# A nanobody against a Nitrosopumilus output domain-containing protein

The target, a Nitrosopumilus output domain-containing protein from a Thermoprotei archaeon, possibly a single domain of it: MSEKRELVRNFLKEVLSEVFAPSFYVVLEYHTSKMLGEDFADCLMRDPRKAYEIMTKVLNSEYTVHILDSLVSRHLESLGIDIKDSIMKLKEGDNKLIILAAEKYFKLRRRK

The starting binder, a nanobody of 112 residues: EVQLVESGGGLVQAGGSLRLSCVASGITVRTAPLAWYRQPPGNERDWVATILNSFILYADSVKGRFTVSRDNAKNTLYLQMNSLEPEDTATYYCWDPLNRIWGQGTLVTVSS

A model of the two together, with the target as the first chain:
């Protein structure tokens, strides 16, 4: 089902641009394409552990991935979304938290 | 309390160089995620560069000309700007995305 994949892709593009760098998602896509021949969102939905491994390789350490996770969590908190560790959960093979975060993020952006 | 104080801005001719400093207190520059942004006159703030642990990304417009570095002993983040162009004219800001703190900025004017 591509709806959740697109939601997660757009969530990551926007949030990683806000908390880290506008070009970072492009870097993730480049490395994912080179290693697996698929895009990063597809990899994340299919195999969260592999997506975590790619992030670790690109950032050169798990410590740096943890810092990025903290930035994402803090950004979500500033928007009123109480979801923490959505990136670190990928290490455990769990993409449910990042999917939920993406769903809540775009629901708030619609604002009535 | 986290504070960021930029300095080193000034008037410089095109082709020249400047080094900006961002002195931090309340955080440790060695470990903190930090970024440089700039605001050209009459425009919105543009991302320049971000350092996340040892990983650094630059905006395409400054890549190869600007370099980010740390001086951990002085708790200072630097932006070395070479080959300056008139379009680099802006107020430059240091940003702590985790604590969501901006410095007050330092003005760089590049004359043709």
């Amino acid at each position: 089902m591509s709806e959740k994949r697109e939601l997660v892709r757009n969530f990551l593009k926007e949030v990683l641009s806000e908390v880290f760098a506008p070009s970072f998602y492009v870097v993730l896509e480049y490395h994912t394409s080179k290693m697996l021949g698929e895009d990063f969102a597809d990899c994340l939905m299919r195999d969260p552990r592999k997506a975590y491994e790619i992030m670790t390789k690109v950032l050169n350490s798990e410590y740096t991935v943890h810092i990025l996770d903290s930035l994402v969590s803090r950004h979500l908190e500033s928007l009123g979304i109480d979801i923490k560790d959505s990136i670190m959960k990928l290490k455990e093979g769990d993409n449910k938290l990042i999917i939920l975060a993406a769903e809540k993020y775009f629901k708030l952006r619609r604002r009535k | 309390e986290v504070q960021l104080v930029e300095s080193g801005g000034g008037l410089v001719q095109a082709g020249g160089s400047l080094r900006l400093s961002c002195v931090a207190s309340g955080i440790t520059v060695r470990t903190a995620p930090l970024a440089w942004y700039r605001q050209p006159p009459g425009n919105e703030r543009d991302w320049v560069a971000t350092i996340l642990n040892s990983f650094i990304l630059y905006a395409d417009s400054v890549k190869g000309r600007f370099t980010v570095s740390r001086d951990n002993a002085k708790n200072t983040l630097y932006l070395q700007m070479n080959s300056l162009e008139p379009e680099d004219t802006a107020t430059y800001y240091c940003w702590d995305p985790l604590n969501r703190i901006w410095g007050q900025g330092t003005l760089v004017t590049v004359s043709s």

Residues are numbered sequentially along each chain, not by an antibody scheme. All structures and effects on binding were computed, and none was measured.

The site was mostly helical and largely nonpolar. It included target V19, F20, S23, F24 and V27, then V58 and L59, and a stretch from Y63 to R74, with A21, P22 and N60 in loops. The binder's CDR2 lay across target F20 and its surroundings, while CDR3 lay near target L71 and R74. Binder P33, in CDR1, touched target I67 and L71, and the framework residue W47 rested on target A21 and P22.

## CDR3 and CDR2 around target L71 and F20

In trial 1, the modeled complex suggested that P97E greatly loosened binding relative to the starting design. The proline had rested against target L71, and the glutamate variant could not be placed reliably on the target. A carboxylate is costly to strip of water, and a leucine neighbor probably offered nothing in return.

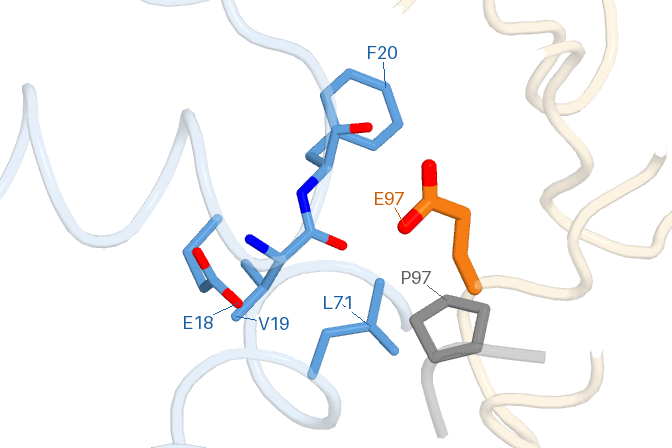
P97E is shown near target V19, F20 and L71, with the old side chain gray, the new one orange and target residues blue. Only one of the repeated predictions is pictured each time, with dashes for its possible hydrogen bonds; the text goes by what most predictions agree on, which may be fewer bonds.

The L57I variant of trial 2 was predicted to bind about as well as the running best. Leucine had touched target F20, A21 and F24, whereas isoleucine kept A21 and exchanged the aromatic rings for S23. Moving the side chain's branch apparently traded contacts of similar worth, and the change was not kept.

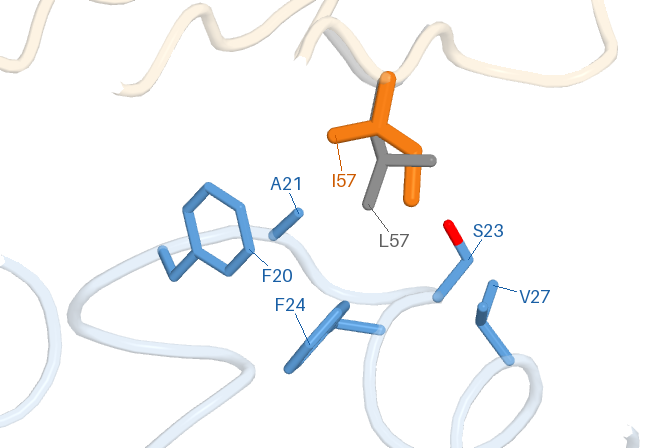
L57I is shown with target F20, A21, S23 and F24.

With T50V installed in trial 3, the binder was expected to be far inferior. The threonine had both leaned on target F20 and hydrogen-bonded to its backbone, and with valine no dependable complex emerged. Valine has nearly the same shape but carries a methyl in place of the hydroxyl, which points to the hydrogen bond as the important loss.

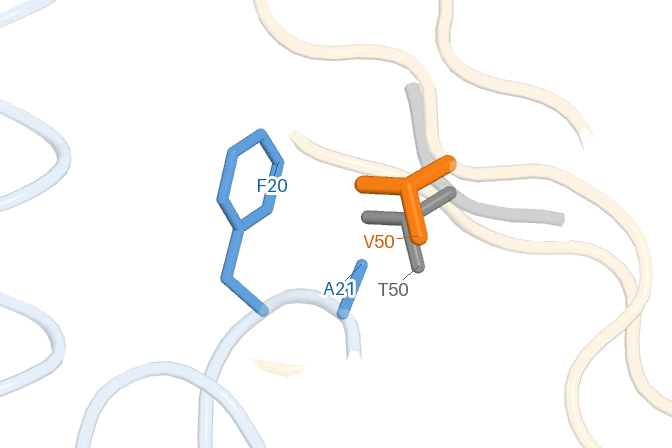
T50V is shown beside target F20 and A21.

Trial 4 combined F55V, N99W and R100N, and predicted affinity decreased sharply. Binder F55 had covered target F20, V58 and L59, N99 had grazed target R74, and R100 had touched target S78. The variant had no trustworthy binding position. Valine may have been too short to fill in for the ring, although the three changes could not be judged separately.

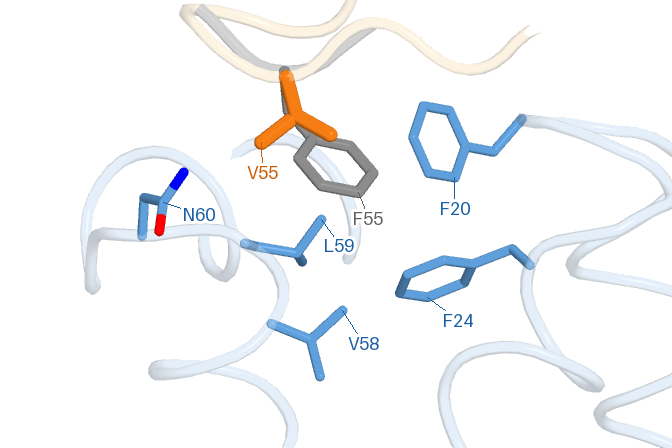
F55V is shown among target F20, V58 and L59.

With T50P and L57W in trial 5, computed affinity fell steeply, and the binder's placement became uncertain. Proline removed the hydroxyl that bonded to target F20, while tryptophan put a bulky ring where leucine had met target F20, A21 and F24. Given trial 3, losing the threonine could have been enough, so little was learned about the tryptophan.

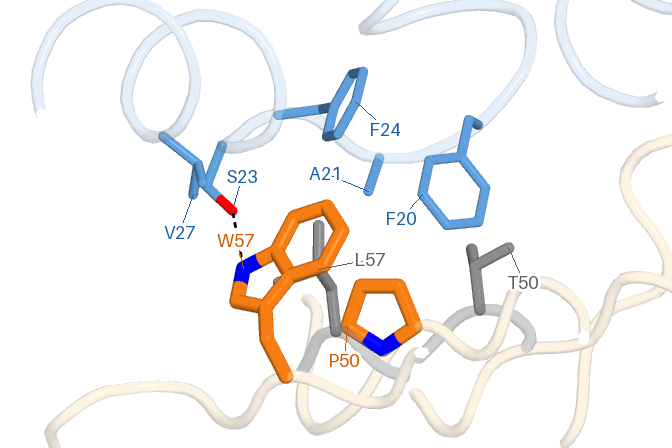
T50P and L57W are shown with target F20, A21 and F24.

## The CDR3 edge near target R74

For trial 6, the model suggested that N99Y with R100T loosened binding. The old side chains had brushed target R74 and rested on target S78, and neither replacement held a consistent contact. These peripheral interactions may have been useful, though either change could have caused the decline. The starting design remained the running best.

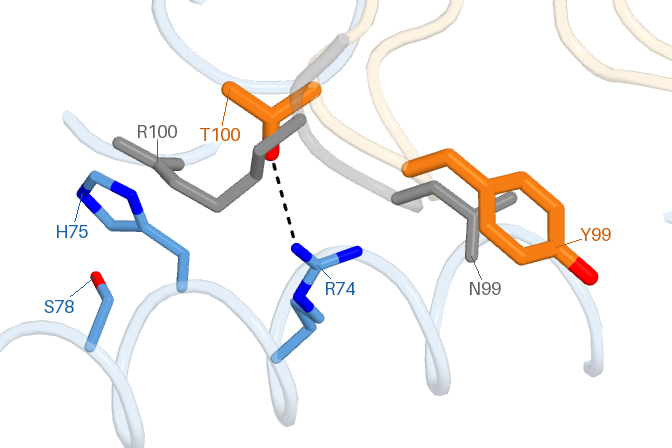
N99Y and R100T are shown near target R74, H75 and S78.

The variant in trial 7, T31L with L98W, was predicted to be a stronger binder. Tryptophan kept the leucine's contacts with target S70 and L71 and its backbone hydrogen bond to target R74, and it also lay against that arginine. An indole offers a broad face to an arginine side chain, making it the likelier contributor, especially as binder L31 lost the threonine's faint touch on target Y63 and I67.

Elsewhere, target I67 exchanged binder P33 for N53 as a partner, and binder L57 left target F20. Both changes were carried forward.

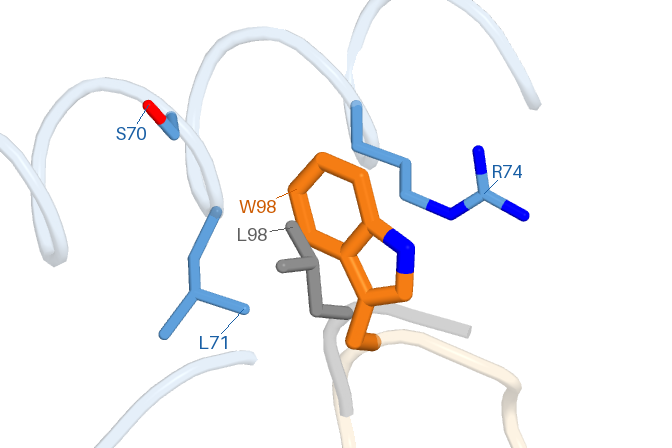
L98W is shown against target S70, L71 and R74.

## The CDR2 face and its CDR3 neighbors

With L52F, F55Y and P97N in trial 8, the binder was expected to prove much poorer than the new running best. No convincing complex was obtained. Binder L52 had nestled among target F20, T64, I67 and L68, where a ring may have been too large. The other changes brought polar groups toward nonpolar surface, at target F20 and L59 for the tyrosine and at target V19 and L71 for the asparagine.

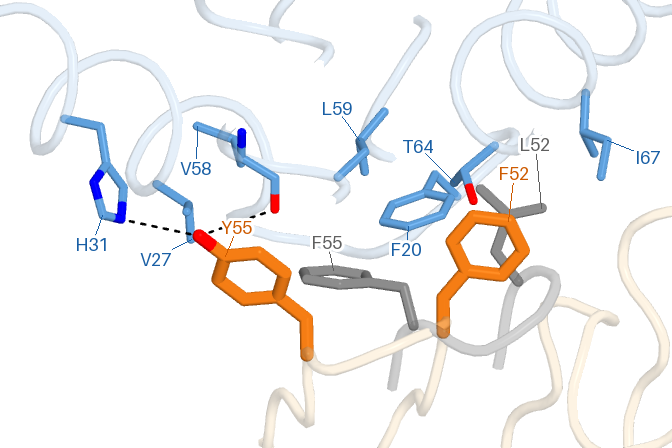
L52F and F55Y are shown with target F20, L59, T64 and I67.

Trial 9 made L52I alone, and predicted affinity stayed roughly level. Isoleucine met the same target residues as leucine, F20, T64, I67 and L68, although binder N53 lost its touch on I67. The pocket seemed to accept either shape at this size and polarity. Leucine was retained.

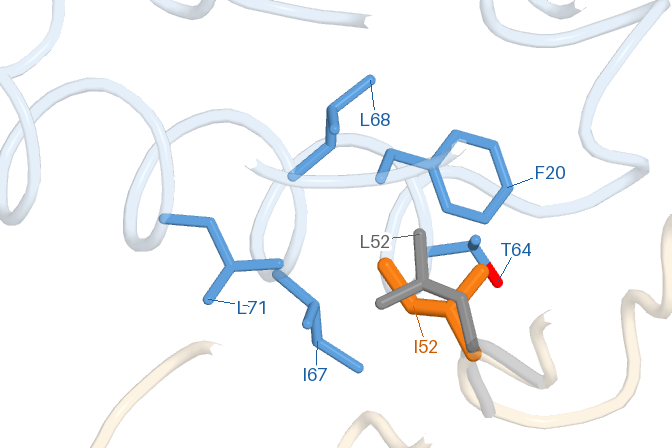
L52I is shown among target F20, T64, I67 and L68.

With T50W, L52M and N53S in trial 10, modeled affinity dropped a long way, and the binder found no reliable position. Tryptophan replaced the small hydrogen-bonding side chain at target F20, methionine put a more flexible chain in the adjoining pocket, and serine shortened a residue that had bonded to target T64. Loss of binder T50 was again a plausible cause, but it was not isolated.

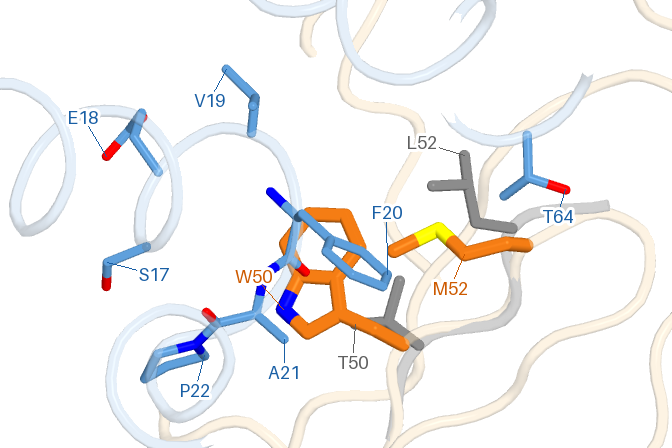
T50W and L52M are shown near target F20, A21 and T64, with the variant laid onto the earlier design's pose.

In trial 11, the modeled complex indicated that F55L with L57F weakened binding considerably. The new binder F57 touched target F20, A21 and F24, where leucine had reached only F24. However, binder L55 kept target L59 and lost F20, while binder L52 lost target L68 and binder N53 its packing on target Y63 and T64. Moving the ring along CDR2 appeared to unsettle the loop more than the added contacts could repay.

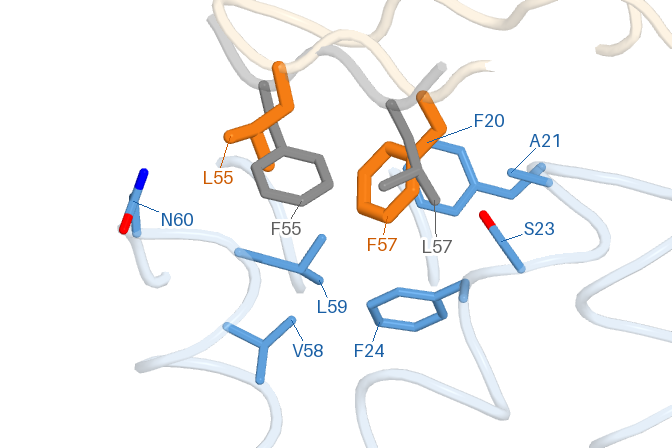
F55L and L57F are shown with target F20, A21, F24 and L59.

The trial 12 variant, carrying L31R, L57H and P97A, was computed to be a much weaker binder. Histidine gave up the leucine's contact with target F24, instead touching target V27 and hydrogen-bonding to target S23. Arginine only grazed target Y63, alanine lost the proline's light contact with target L71, and binder L52 slipped off target L68. The new hydrogen bond may have been a poor exchange for the nonpolar packing.

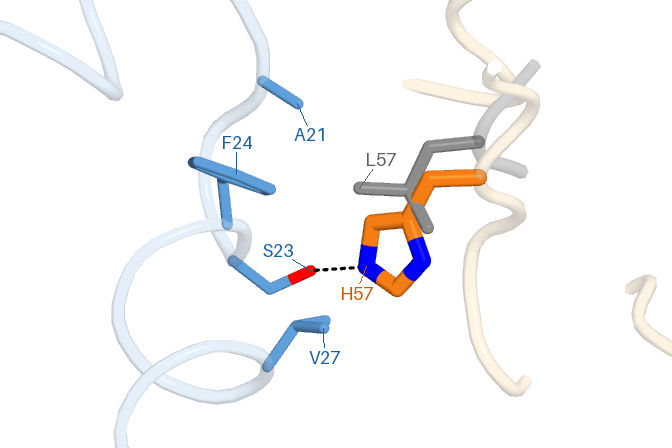
L57H is shown beside target S23, F24 and V27.

With L52R, N53P and R100K in trial 13, a far inferior binder was predicted, with no credible placement. Arginine brought a charge to the largely nonpolar pocket beside target F20, and proline removed the side chain that bonded to target T64. Lysine preserved the charge of binder R100, which in the running best formed a salt bridge with target E18 and a hydrogen bond with target H75. Burying a charge at position 52 was the most obvious suspect.

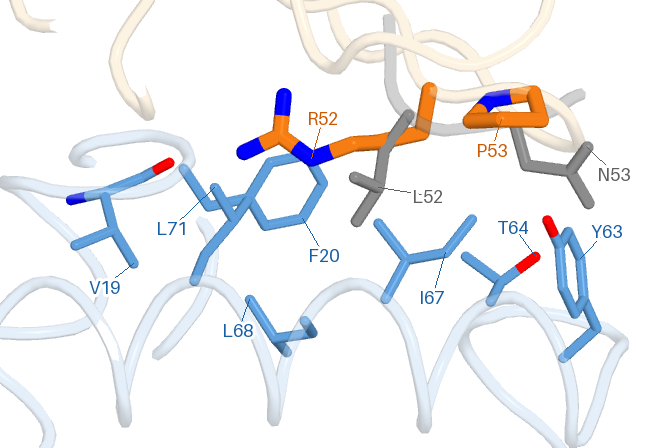
L52R and N53P are shown near target F20, T64 and I67, with the variant laid onto the earlier design's pose.

Trial 14 made F55H alone, and expected affinity decreased greatly. Phenylalanine had lain against target F20 and L59, while the histidine variant gave no well-defined complex. Histidine is also aromatic, but it is smaller and much more polar. Together with the earlier variants here, this suggested a need for a ring that was both large and nonpolar.

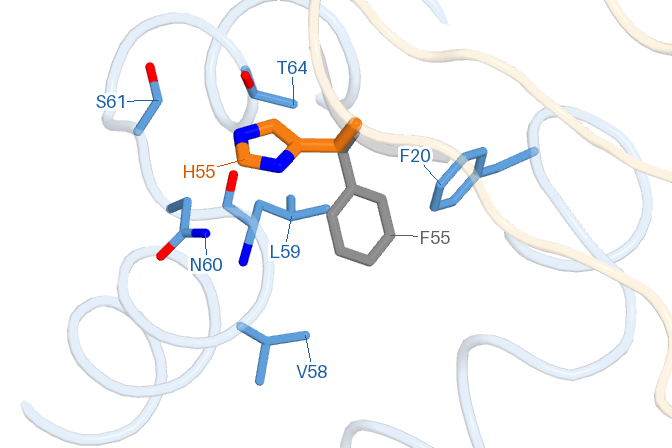
F55H is shown near target F20, V58 and L59, with the variant laid onto the earlier design's pose.

With T50I, W98Y and R100Y in trial 15, computed affinity fell heavily, and the binding position was again unresolved. Isoleucine could not make the threonine's hydrogen bond to target F20. The tyrosines offered a smaller ring to target S70, L71 and R74 and no positive charge to target E18. The result agreed with the other replacements of binder T50, leaving the tyrosines' share unknown.

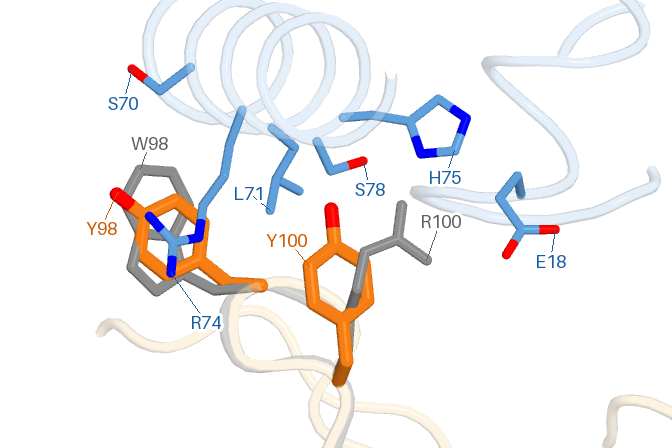
W98Y and R100Y are shown near target E18, L71 and R74, with the variant laid onto the earlier design's pose.

## Between target F20 and the helix from Y63 to R74

For trial 16, the modeled complex suggested that P97L tightened binding greatly. Proline had only skimmed target V19 and L71, whereas leucine packed against target F20 and L71. Binder N53 lost its contact with target I67. A longer nonpolar side chain probably filled space that proline left open, which would also fit the poor predictions for variants with glutamate, asparagine or alanine here. P97L joined the running best.

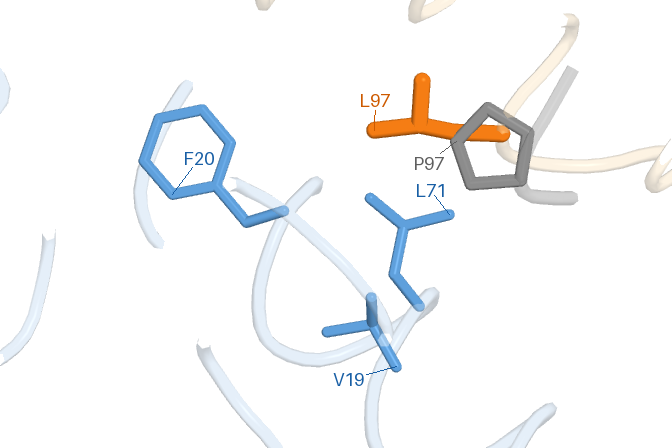
P97L is shown with target V19, F20 and L71.

The variant in trial 17, with N53L, W98L and R100F, was predicted to bind much more weakly. Binder L53 still touched target Y63 and T64 but lacked the hydrogen bond to T64. Binder L98 kept target L71 and the backbone bond to target R74, yet no longer packed on S70 or R74. Binder F100 lay on target R74 and gave up the salt bridge to target E18.

New contacts of binder P33 with target I67 and binder F55 with target F24 did not compensate. Removing the indole may have undone the gain of trial 7.

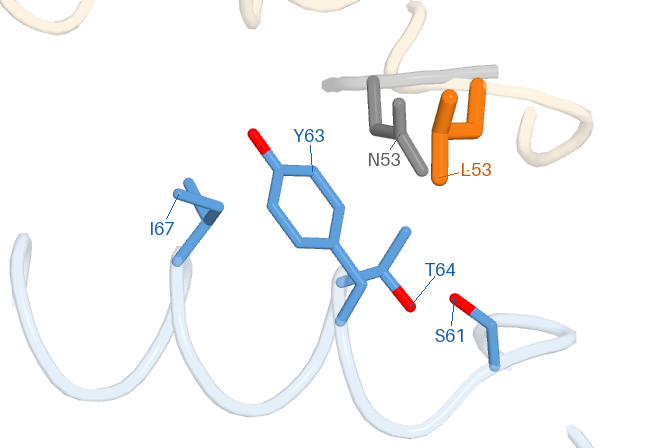
N53L is shown beside target Y63, T64 and I67.

With R30D, N53G and L57I in trial 18, the binder was expected to be superior. Position 30 made no lasting contact before or after. Glycine lost the asparagine's hydrogen bond and packing, only brushing target T64, while isoleucine added target S23 to the leucine's contacts with target F24 and V27. Binder S54 gained a hydrogen bond to target N60, binder L31 reached target Y63, and binder P33 regained target I67, although binder R100 lost its salt bridge.

Glycine's flexible backbone may have let CDR2 settle differently, but no change could be credited alone. All three were kept. The bond from binder N53 to target T64 thus appeared dispensable, making it a less likely explanation for the earlier declines.

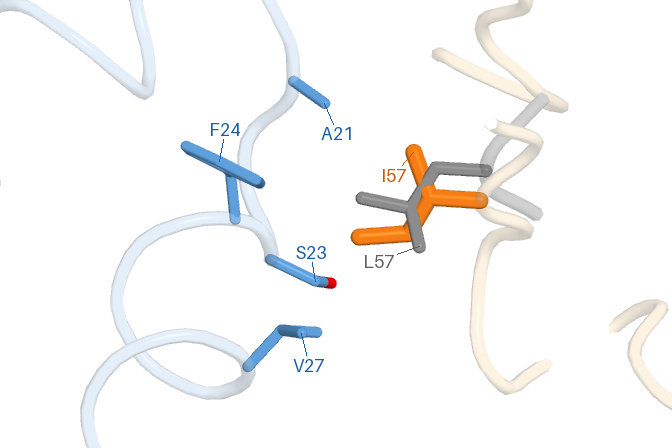
L57I is shown with target S23, F24 and V27.

Trial 19 combined L52V, S54Y and F55M, and predicted affinity decreased markedly. Valine preserved the contacts with target F20, T64 and I67, but tyrosine lost the serine's hydrogen bond to target N60. Of the phenylalanine's partners, target F20, F24, V58 and L59, methionine kept only L59. Binder T50 also stopped packing on target F20, binder I57 left target S23, and binder L97 lost a backbone bond to target R74. The missing ring was a likely contributor, though not a proven one.

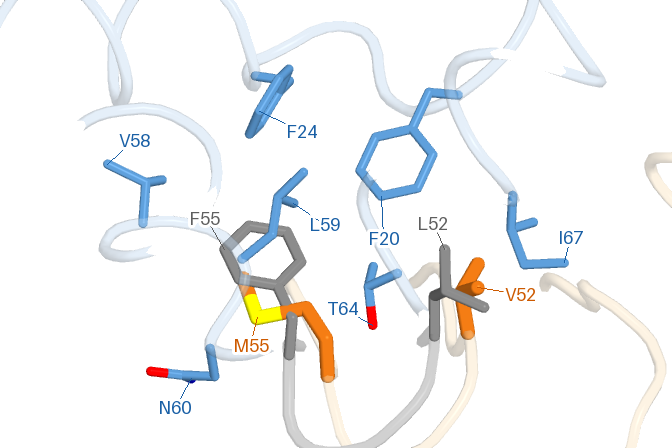
L52V and F55M are shown among target F20, F24, L59 and I67.

## The interface as a whole

The best design came from trial 18 and carried R30D, T31L, N53G, L57I, P97L and L98W. It was predicted to bind far better than the starting design, through a confidently modeled interface.

Its sequence was: EVQLVESGGGLVQAGGSLRLSCVASGITVDLAPLAWYRQPPGNERDWVATILGSFIIYADSVKGRFTVSRDNAKNTLYLQMNSLEPEDTATYYCWDLWNRIWGQGTLVTVSS

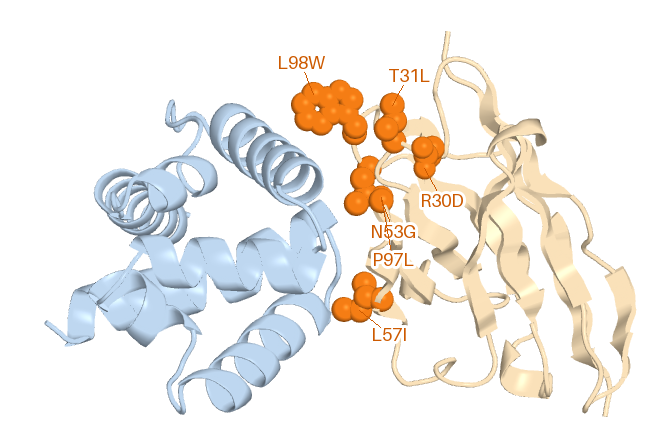
The whole final complex is shown with the target pale blue, the binder pale orange and the side chains that differ from the start as orange spheres.

The predictions favored a binder that surrounded target F20, using T50, L52, F55 and L97. Position 50 called for threonine, whose hydroxyl could bond to the target backbone, and position 52 accepted leucine or isoleucine. Position 55 favored phenylalanine, spanning target F20, F24, V58 and L59. Leucine at position 97 gave the clearest gain from a single change.

Around this core, the predictions favored tryptophan at binder position 98 against target S70, L71 and R74, and leucine or isoleucine at position 57 near target F24 and V27. Binder L31 on target Y63, S54 bonded to target N60, and G53 belonged to the best combination but were never tested singly. Binder P33 and W47 supplied further packing and were never varied. Binder R100 ended beside the like-charged target R74, and its role remained uncertain.

The predictions argued against removing the hydroxyl at binder position 50, making the side chain at 55 smaller or more polar, and putting a charge at 97 or, less certainly, at 52. They favored close nonpolar packing around target F20, with hydrogen bonds to the target backbone and to the rim of the site.